# Nanobody substitutions against a bacterial ASCH domain-containing protein

Target, a bacterial ASCH domain-containing protein: MDHGPDAMIALSIRQPYIELILRGIKKIEYRTRPTRRRERVYLYASTILADDPQSWAHLGLDPDELTRGRLVGTVEIVDCTGAPGDYQWRLARPERLAQPIRPLKRPQPMFFYPF

Starting nanobody, numbered sequentially rather than by an antibody scheme: QVQLVESGGSLVQPGGSLRLSCAASGRTSSIDVMGWFRQAPGKEREFVAAIISLDGVINYADSAKGRFTLSRDNTKNTVYLQMNSLKPDDTAVYYCAAIDFNTLGSPGGPLTYWGQGTQVTVSS

Predicted complex (target, then binder):
């Protein structure tokens, strides 16, 4: 039952980008591939951080204090625009989970079913 | 497209004060963060202070806390950096920066707009 018809898929994203999404600051996720998904997805915080910790200082974020390796929230994918190699996935209505959840299935770099 | 113009840099004695200004023009509605960085001769550019447009939260580098105050005039798209108790170590070119986080993760990286810089020199 990796992904029944009602299963919610997870989207894997590096910190601090997920925190910015949850705060409503980041509304566009850049990807090289399009998506036809128009649904609410889990936000899975990758165990790999975004590359430059000094760039985080202006956001007041400490990488060591941000949750990683867990599902931390949900968001709706509401649009996808762009061209091959450069797609903008528009995100809306972020919701933070009351508690981070460990996925039961092995995370993947983009989409995966966590349960 | 955003243009940033800094002003207020000057020569000042240790213990003195300066107020820097940065006025933004152009597509200012796309700015998510506005603030100040500085670069001393022979050093890497470092963060000083910034304000997040969405919630007005202000973040300071440790070197700025207690001495520098960032403020914003939303009606003028202008941020101010009030610098008190200046020390020779504060000598640097101060750059205004504006960041559009909706371009974060794009192929060219996030769009960060920089001003030309204003020189602050603290010496006796």
């Amino acid at each position: 039952m990796d992904h029944g018809p009602d299963a919610m898929i997870a989207l894997s994203i590096r910190q601090p980008y997920i925190e910015l999404i949850l705060r409503g600051i980041k509304k566009i996720e850049y990807r090289t591939r399009p998506t036809r998904r128009r649904e609410r997805v889990y936000l899975y915080a990758s165990t790999i951080l975004a590359d430059d910790p000094q760039s985080w200082a202006h956001l007041g974020l400490d990488p060591d204090e941000l949750t990683r390796g867990r599902l931390v929230g949900t968001v709706e994918i509401v649009d996808c625009t762009g061209a091959p190699g450069d797609y903008q996935w528009r995100l809306a209505r972020p919701e933070r989970l009351a508690q981070p959840i460990r996925p039961l299935k092995r995370p993947q770099p983009m989409f995966f079913y966590p349960f | 497209q955003v243009q940033l113009v800094e002003s207020g840099g000057s020569l000042v004695q240790p213990g003195g004060s300066l107020r820097l200004s940065c006025a933004a023009s152009g597509r200012t509605s796309s700015i998510d963060v506005m603030g100040w960085f500085r670069q001393a001769p022979g050093k890497e550019r470092e963060f000083v202070a910034a304000i997040i447009s969405l919630d007005g939260v202000i973040n300071y580098a440790d070197s700025a806390k207690g001495r520098f105050t960032l403020s914003r005039d939303n009606t003028k798209n202008t941020v101010y950096l009030q610098m008190n108790s200046l020390k020779p170590d504060d000598t640097a070119v101060y750059y205004c920066a504006a960041i559009d986080f909706n371009t974060l993760g794009s192929p060219g990286g996030p769009l960060t707009y920089w001003g030309q810089g204003t020189q602050v020199t603290v010496s006796s």

Computation, not experiment, underlies every structure and every effect on binding reported here.

## Serine 106 to proline

Binder serine 106, in CDR3, became proline; the starting design had no reliable pose from which to read contacts. Next to that design, the variant was predicted to bind far better and became the running best. Pro106 made no lasting target contact, so it may have helped by stiffening the loop.

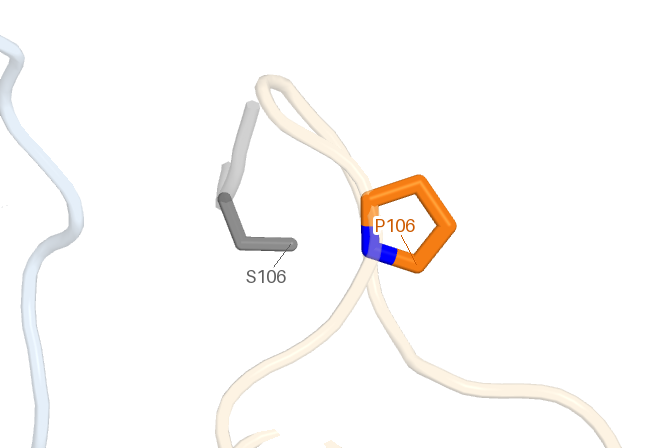
Serine 106 to proline, with the old binder overlaid on the new pose, the old side chain gray, the new one orange, and no target residue (blue elsewhere) near enough to draw. In every panel, a dashed line is a polar contact in that particular model; the description keeps to bonds found in a majority of the models.

## Valine 33 to tyrosine

Valine 33, which rested against target His58 from CDR1, became tyrosine. With this substitution, the modelled binder held the target far less firmly, and valine stayed. No reliable pose emerged, perhaps because the ring was too large for the space.

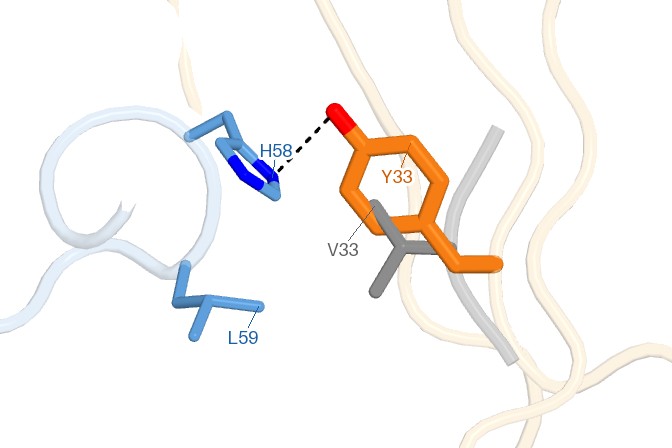
Valine 33 to tyrosine, with target His58 and Leu59.

## Leucine 104 to valine

CDR3 leucine 104 touched target Tyr30 and Asp86, and its backbone hydrogen-bonded to Tyr30. Introducing valine sharply decreased predicted affinity, so leucine remained. The variant could not be placed with confidence; a shorter side chain, branched close to the backbone, may have fitted poorly against Tyr30.

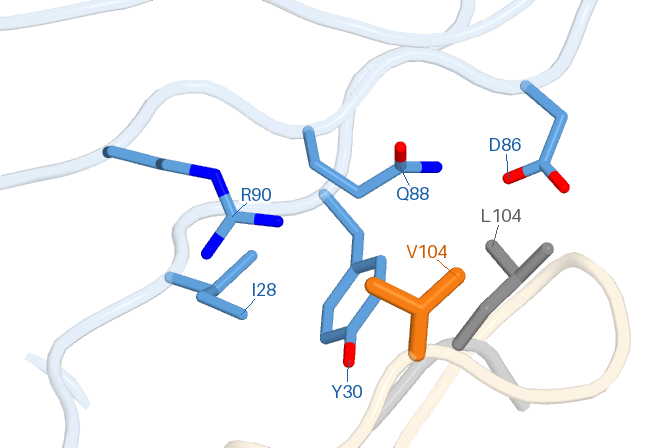
Leucine 104 to valine, with target Ile28, Tyr30, Asp86, Gln88 and Arg90.

## Asparagine 59 to tyrosine

CDR2 asparagine 59 lay against target His58 and Gly60 and hydrogen-bonded to the His58 backbone. After the change to tyrosine, the binder was expected to hold on far more loosely than the running best, and the variant was dropped. Its pose was uncertain, plausibly because a bulky ring could not reproduce the amide's close polar contact.

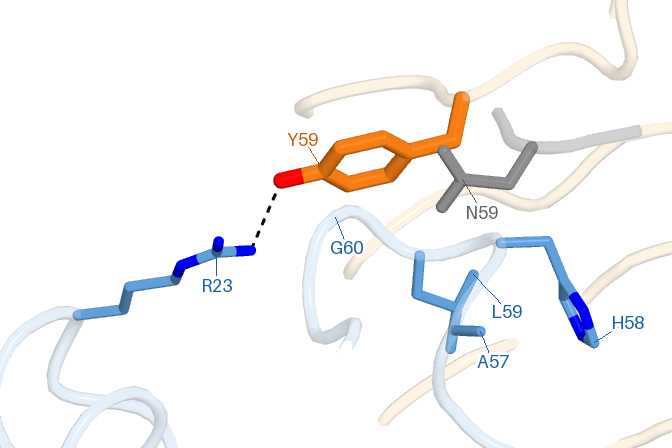
Asparagine 59 to tyrosine, with target Arg23 and Ala57 through Gly60.

## Aspartate 32 to serine

CDR1 aspartate 32, which leaned on target Ile25, became serine. Relative to the running best, the variant was computed to bind worse and was set aside. Ser32 only grazed Ile25, and binder Leu104 lost contact with target Asp86. Serine was probably too short to cover Ile25.

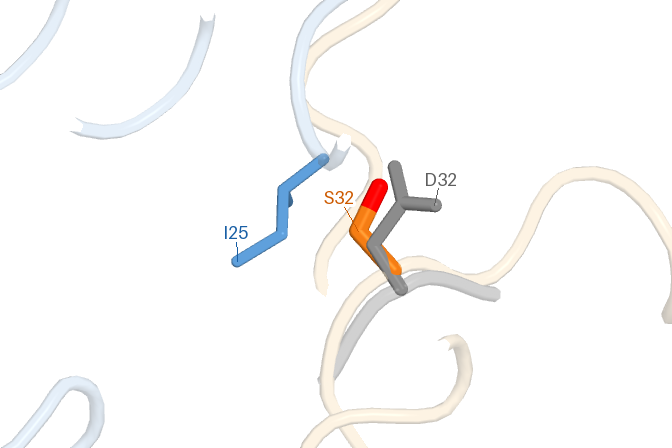
Aspartate 32 to serine, with target Ile25.

## Asparagine 102 to serine

CDR3 asparagine 102 hydrogen-bonded to the target backbone at Ile25, Lys27 and Ile28 and touched Lys26 and Lys27. Next to the running best, the serine variant was predicted to bind far worse and was discarded. It had no dependable pose. An amide can both donate and accept hydrogen bonds along an exposed backbone, and serine probably could not span the same partners.

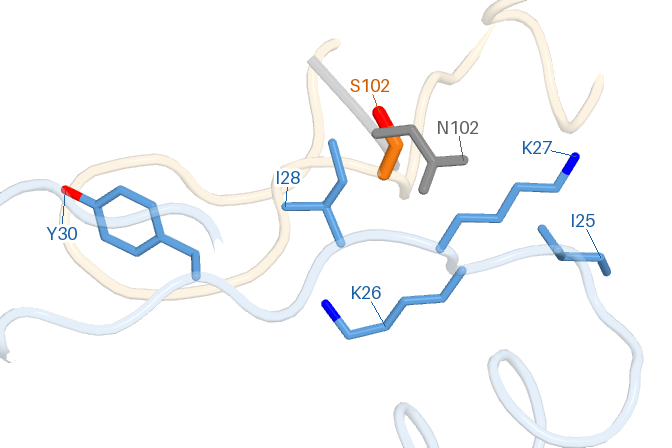
Asparagine 102 to serine, with target Ile25 through Ile28 and Tyr30.

## Asparagine 59 to proline

Binder asparagine 59, bonded to the target's His58 backbone and touching Gly60, became proline. The modelled binder held the target far less firmly, so asparagine stayed. No convincing pose was found; proline cannot donate that hydrogen bond and may also have distorted the binder's backbone.

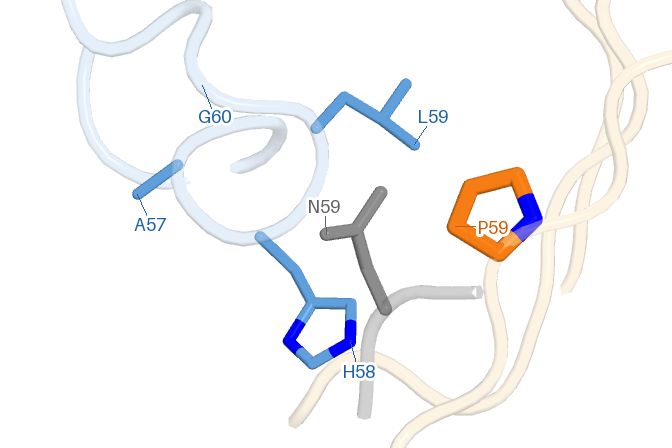
Asparagine 59 to proline, with target Ala57 through Gly60.

## Proline 107 to serine

CDR3 proline 107 had no persistent target contact. Introducing serine increased predicted affinity, and the substitution joined Pro106 in the running best. Ser107 made no lasting contact either, while binder Thr103 lost a backbone hydrogen bond to target Tyr30 and binder Leu104 left target Asp86. The contacts did not explain the gain.

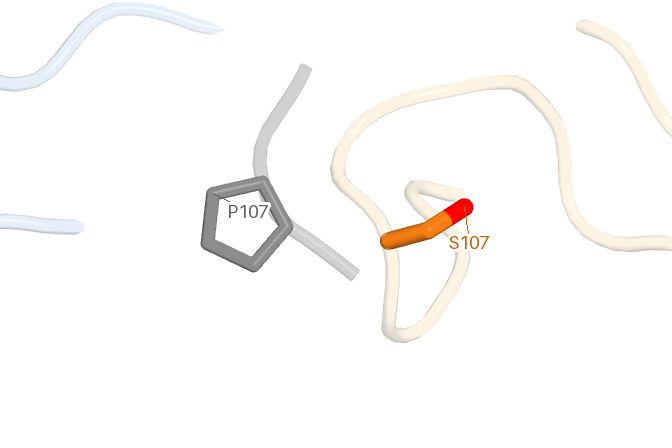
Proline 107 to serine, with the old binder overlaid on the new pose and no target residue near enough to draw.

## Leucine 104 to phenylalanine

Binder leucine 104 now touched only target Tyr30. After the change to phenylalanine, the binder was expected to hold on far more loosely than the running best, and the variant was dropped. Phe104 still met Tyr30 and added a backbone hydrogen bond to it, and binder Ile52 reached target Ile25. These contacts left the loss unexplained.

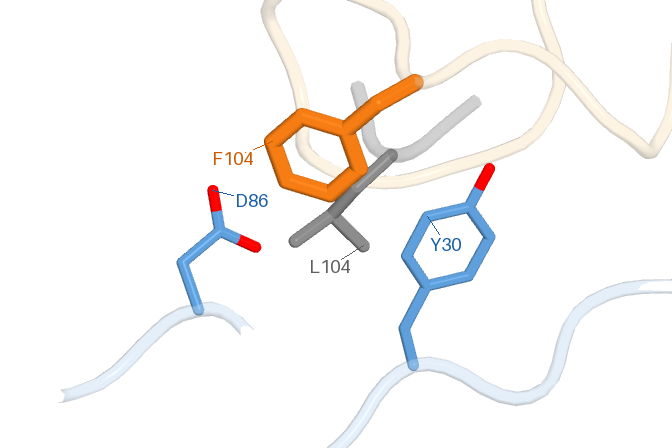
Leucine 104 to phenylalanine, with target Tyr30 and Asp86.

## Leucine 104 to lysine

The same leucine 104, resting on target Tyr30, became lysine. Relative to the running best, the variant was computed to bind better and was carried forward. Lys104 kept the Tyr30 contact and formed a salt bridge with target Asp86. Its flexible hydrocarbon stem probably stood in for leucine while its positive tip reached the acid.

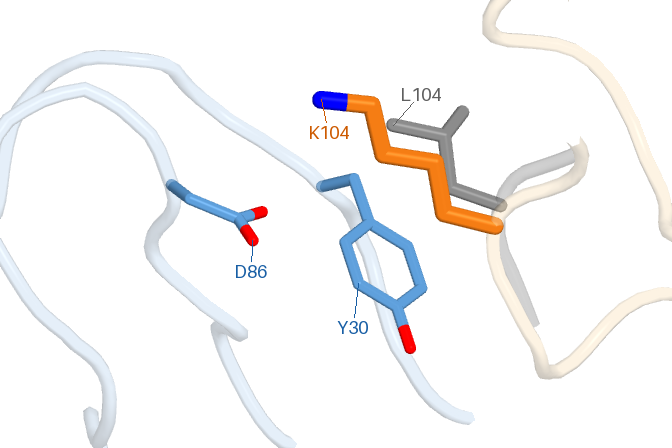
Leucine 104 to lysine, with target Tyr30 and Asp86.

## Threonine 103 to phenylalanine

CDR3 threonine 103, which only brushed target Tyr30, became phenylalanine. Next to the running best, the variant was predicted to bind worse and was not kept. Phe103 made equally faint contact, so the ring apparently added bulk without useful packing, though the cause of the loss was unclear.

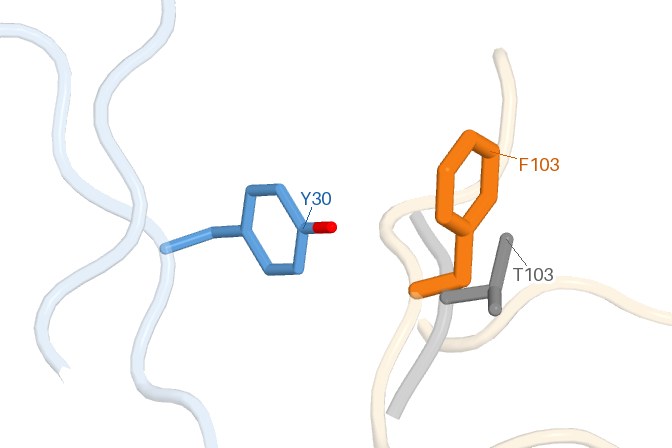
Threonine 103 to phenylalanine, with target Tyr30.

## Leucine 54 to valine

CDR2 leucine 54 covered Gly24 and Ile25 in a target loop. With valine there, the modelled binder held the target less firmly, and leucine stayed. Val54 touched only Ile25, suggesting that the reach to Gly24 mattered. Binder Asn59 also traded its packing against target His58 for a hydrogen bond to the target's Leu59 backbone.

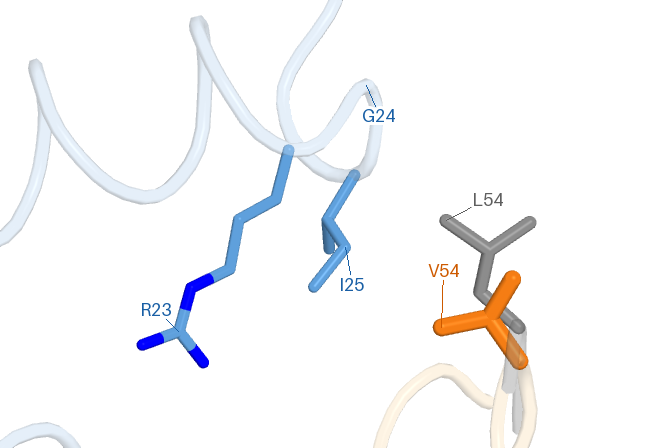
Leucine 54 to valine, with target Arg23, Gly24 and Ile25.

## Asparagine 59 to leucine

Binder asparagine 59 still touched target His58 and Gly60 and bonded to the His58 backbone. Introducing leucine greatly decreased predicted affinity, and the variant was discarded. The new side chain met target Leu59 instead, and nearby contacts shifted, with binder Ala50 leaving His58 and binder Phe37 reaching it. Since the similarly sized leucine fared badly alongside tyrosine and proline, the polar amide was probably what counted.

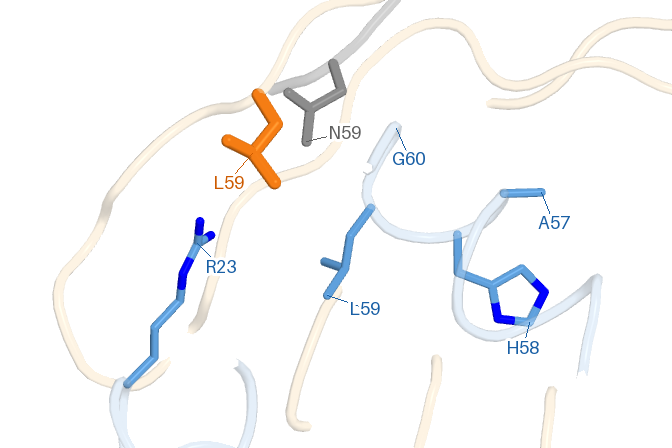
Asparagine 59 to leucine, with target Arg23 and Ala57 through Gly60.

## Aspartate 32 to glycine

Binder aspartate 32 lay against target Ile25. After the change to glycine, the binder was expected to hold on more loosely than the running best, so aspartate remained. Gly32 had no stable contact, and among other shifts binder Lys104 lost its salt bridge. As with serine, shortening the side chain seemed to remove useful support at Ile25.

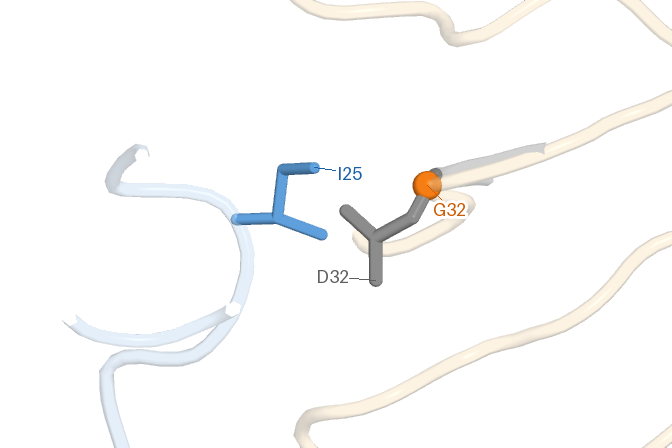
Aspartate 32 to glycine, with target Ile25.

## Isoleucine 52 to glutamine

CDR2 isoleucine 52, which sat against target Leu59, became glutamine. Relative to the running best, the variant was computed to bind worse and was set aside. Gln52 still touched Leu59, while binder Phe101 exchanged target Tyr17 for Ile25. A polar amide was probably a poorer partner for this hydrophobic surface.

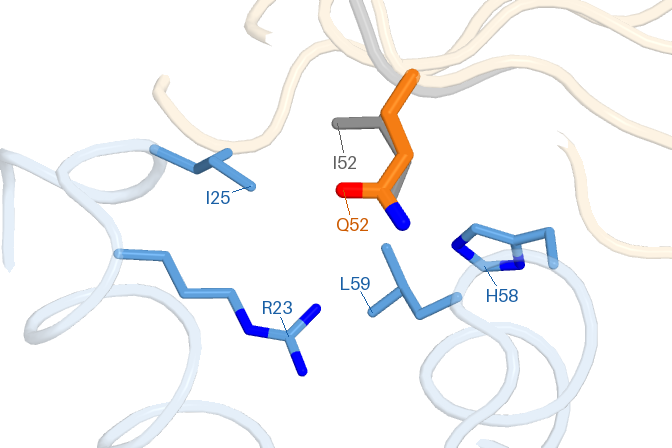
Isoleucine 52 to glutamine, with target Arg23, Ile25, His58 and Leu59.

## Isoleucine 99 to phenylalanine

CDR3 isoleucine 99, in contact with target His58, became phenylalanine. Next to the running best, the variant was predicted to bind about equally well, and isoleucine stayed. Phe99 kept His58 and reached target Gln54. Losses elsewhere, including binder Asn59's packing against His58, may have offset the gains.

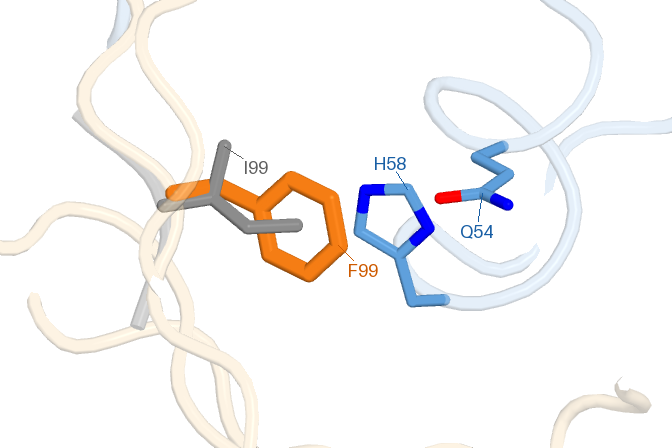
Isoleucine 99 to phenylalanine, with target Gln54 and His58.

## Lysine 104 to proline

Binder lysine 104 lay on target Tyr30 and paired with Asp86. With proline there, the modelled binder held the target far less firmly, and lysine was retained. Pro104 touched target Ile28 and Gln88 instead. Losing both the salt bridge and the Tyr30 packing was the likely cost, perhaps compounded by a constrained backbone.

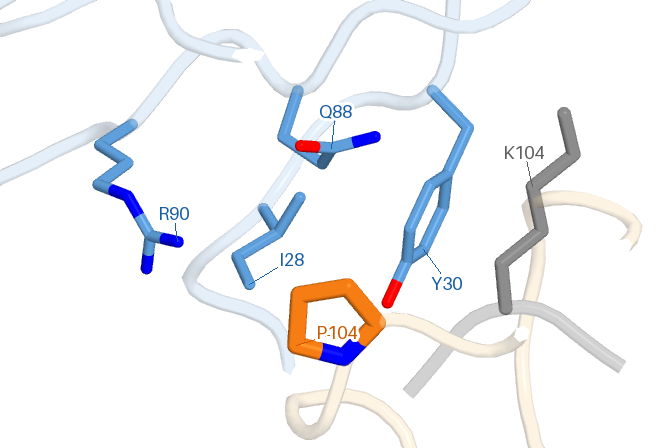
Lysine 104 to proline, with the old binder overlaid on the new pose beside target Ile28, Tyr30, Gln88 and Arg90.

## Alanine 50 to aspartate

CDR2 alanine 50 touched target His58. Introducing aspartate left predicted affinity about unchanged, and it was not adopted. Asp50 hydrogen-bonded to target His58 and the Leu59 backbone, but binder Asn59 lost its bond to His58 and binder Phe47 left target Ala57 and His58. The new interactions apparently only replaced old ones.

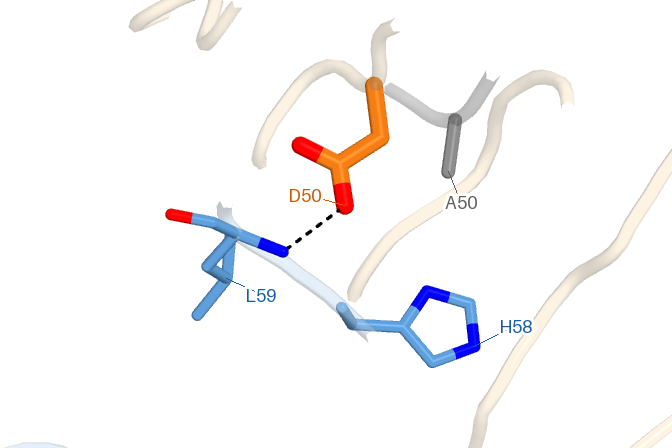
Alanine 50 to aspartate, with target His58 and Leu59.

## Phenylalanine 101 to tyrosine

CDR3 phenylalanine 101 nestled among the target's helical residues Tyr17, Leu20 and Leu59. After the change to tyrosine, the binder was expected to hold on more tightly than the running best, and the substitution was kept. Tyr101 preserved those contacts, added target Ile25 and hydrogen-bonded to target His58, which binder Phe37 now also touched. The hydroxyl probably supplied a polar anchor without sacrificing the ring's packing.

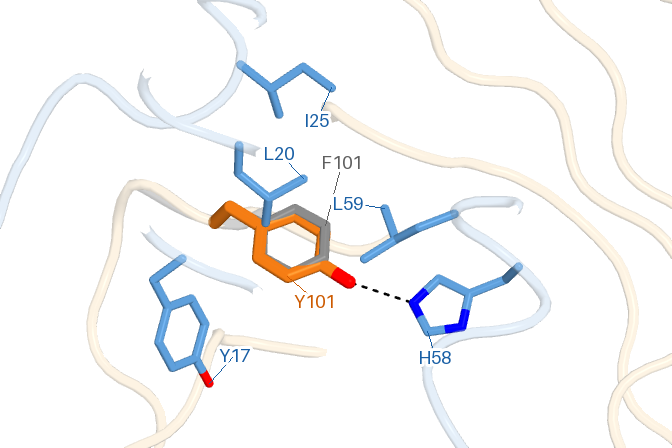
Phenylalanine 101 to tyrosine, with target Tyr17, Leu20, Ile25, His58 and Leu59.

## The substitutions carried forward

The best design combined serine 106 to proline, proline 107 to serine, leucine 104 to lysine and phenylalanine 101 to tyrosine. It was predicted to bind far better than the start, with a confidently modelled interface.

Final sequence: QVQLVESGGSLVQPGGSLRLSCAASGRTSSIDVMGWFRQAPGKEREFVAAIISLDGVINYADSAKGRFTLSRDNTKNTVYLQMNSLKPDDTAVYYCAAIDYNTKGPSGGPLTYWGQGTQVTVSS

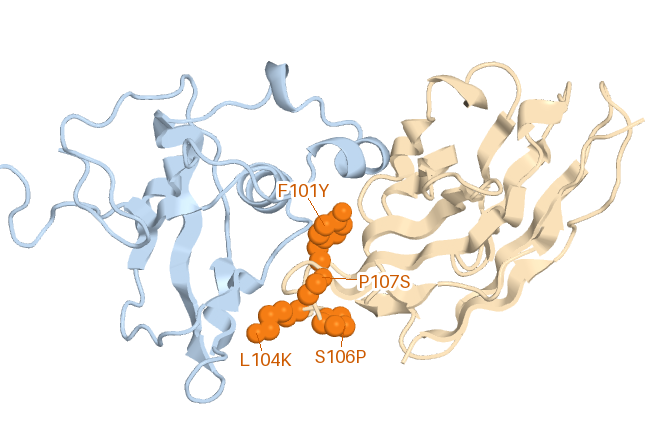
The final complex, with the target pale blue, the binder pale orange and the side chains that differ from the start as orange spheres.

## What the predictions favored

In CDR3, the predictions favored tyrosine at 101, to pack among target Tyr17, Leu20, Ile25 and Leu59 while bonding to His58; asparagine at 102, to bond to the target backbone between Ile25 and Ile28; and lysine at 104, to lie on target Tyr30 and pair with Asp86. Proline at 106 and serine at 107 helped without lasting contact, possibly through loop shape.

Around target His58, they favored binder Asn59 for its hydrogen bond to the backbone, with binder Phe37, Phe47, Ala50 and Ile99 providing the surrounding packing. Aspartate at 50 and phenylalanine at 99 were tolerated but brought no predicted gain. Near target Gly24 and Ile25, they favored the reach of binder Asp32 and Leu54 and the hydrophobic Ile52.

The binder changes to avoid, on these predictions, were replacing the amide at 59 or 102, shortening 32 or 54, placing glutamine at 52, adding a large ring at 33 or 103, and putting valine, phenylalanine or proline at 104.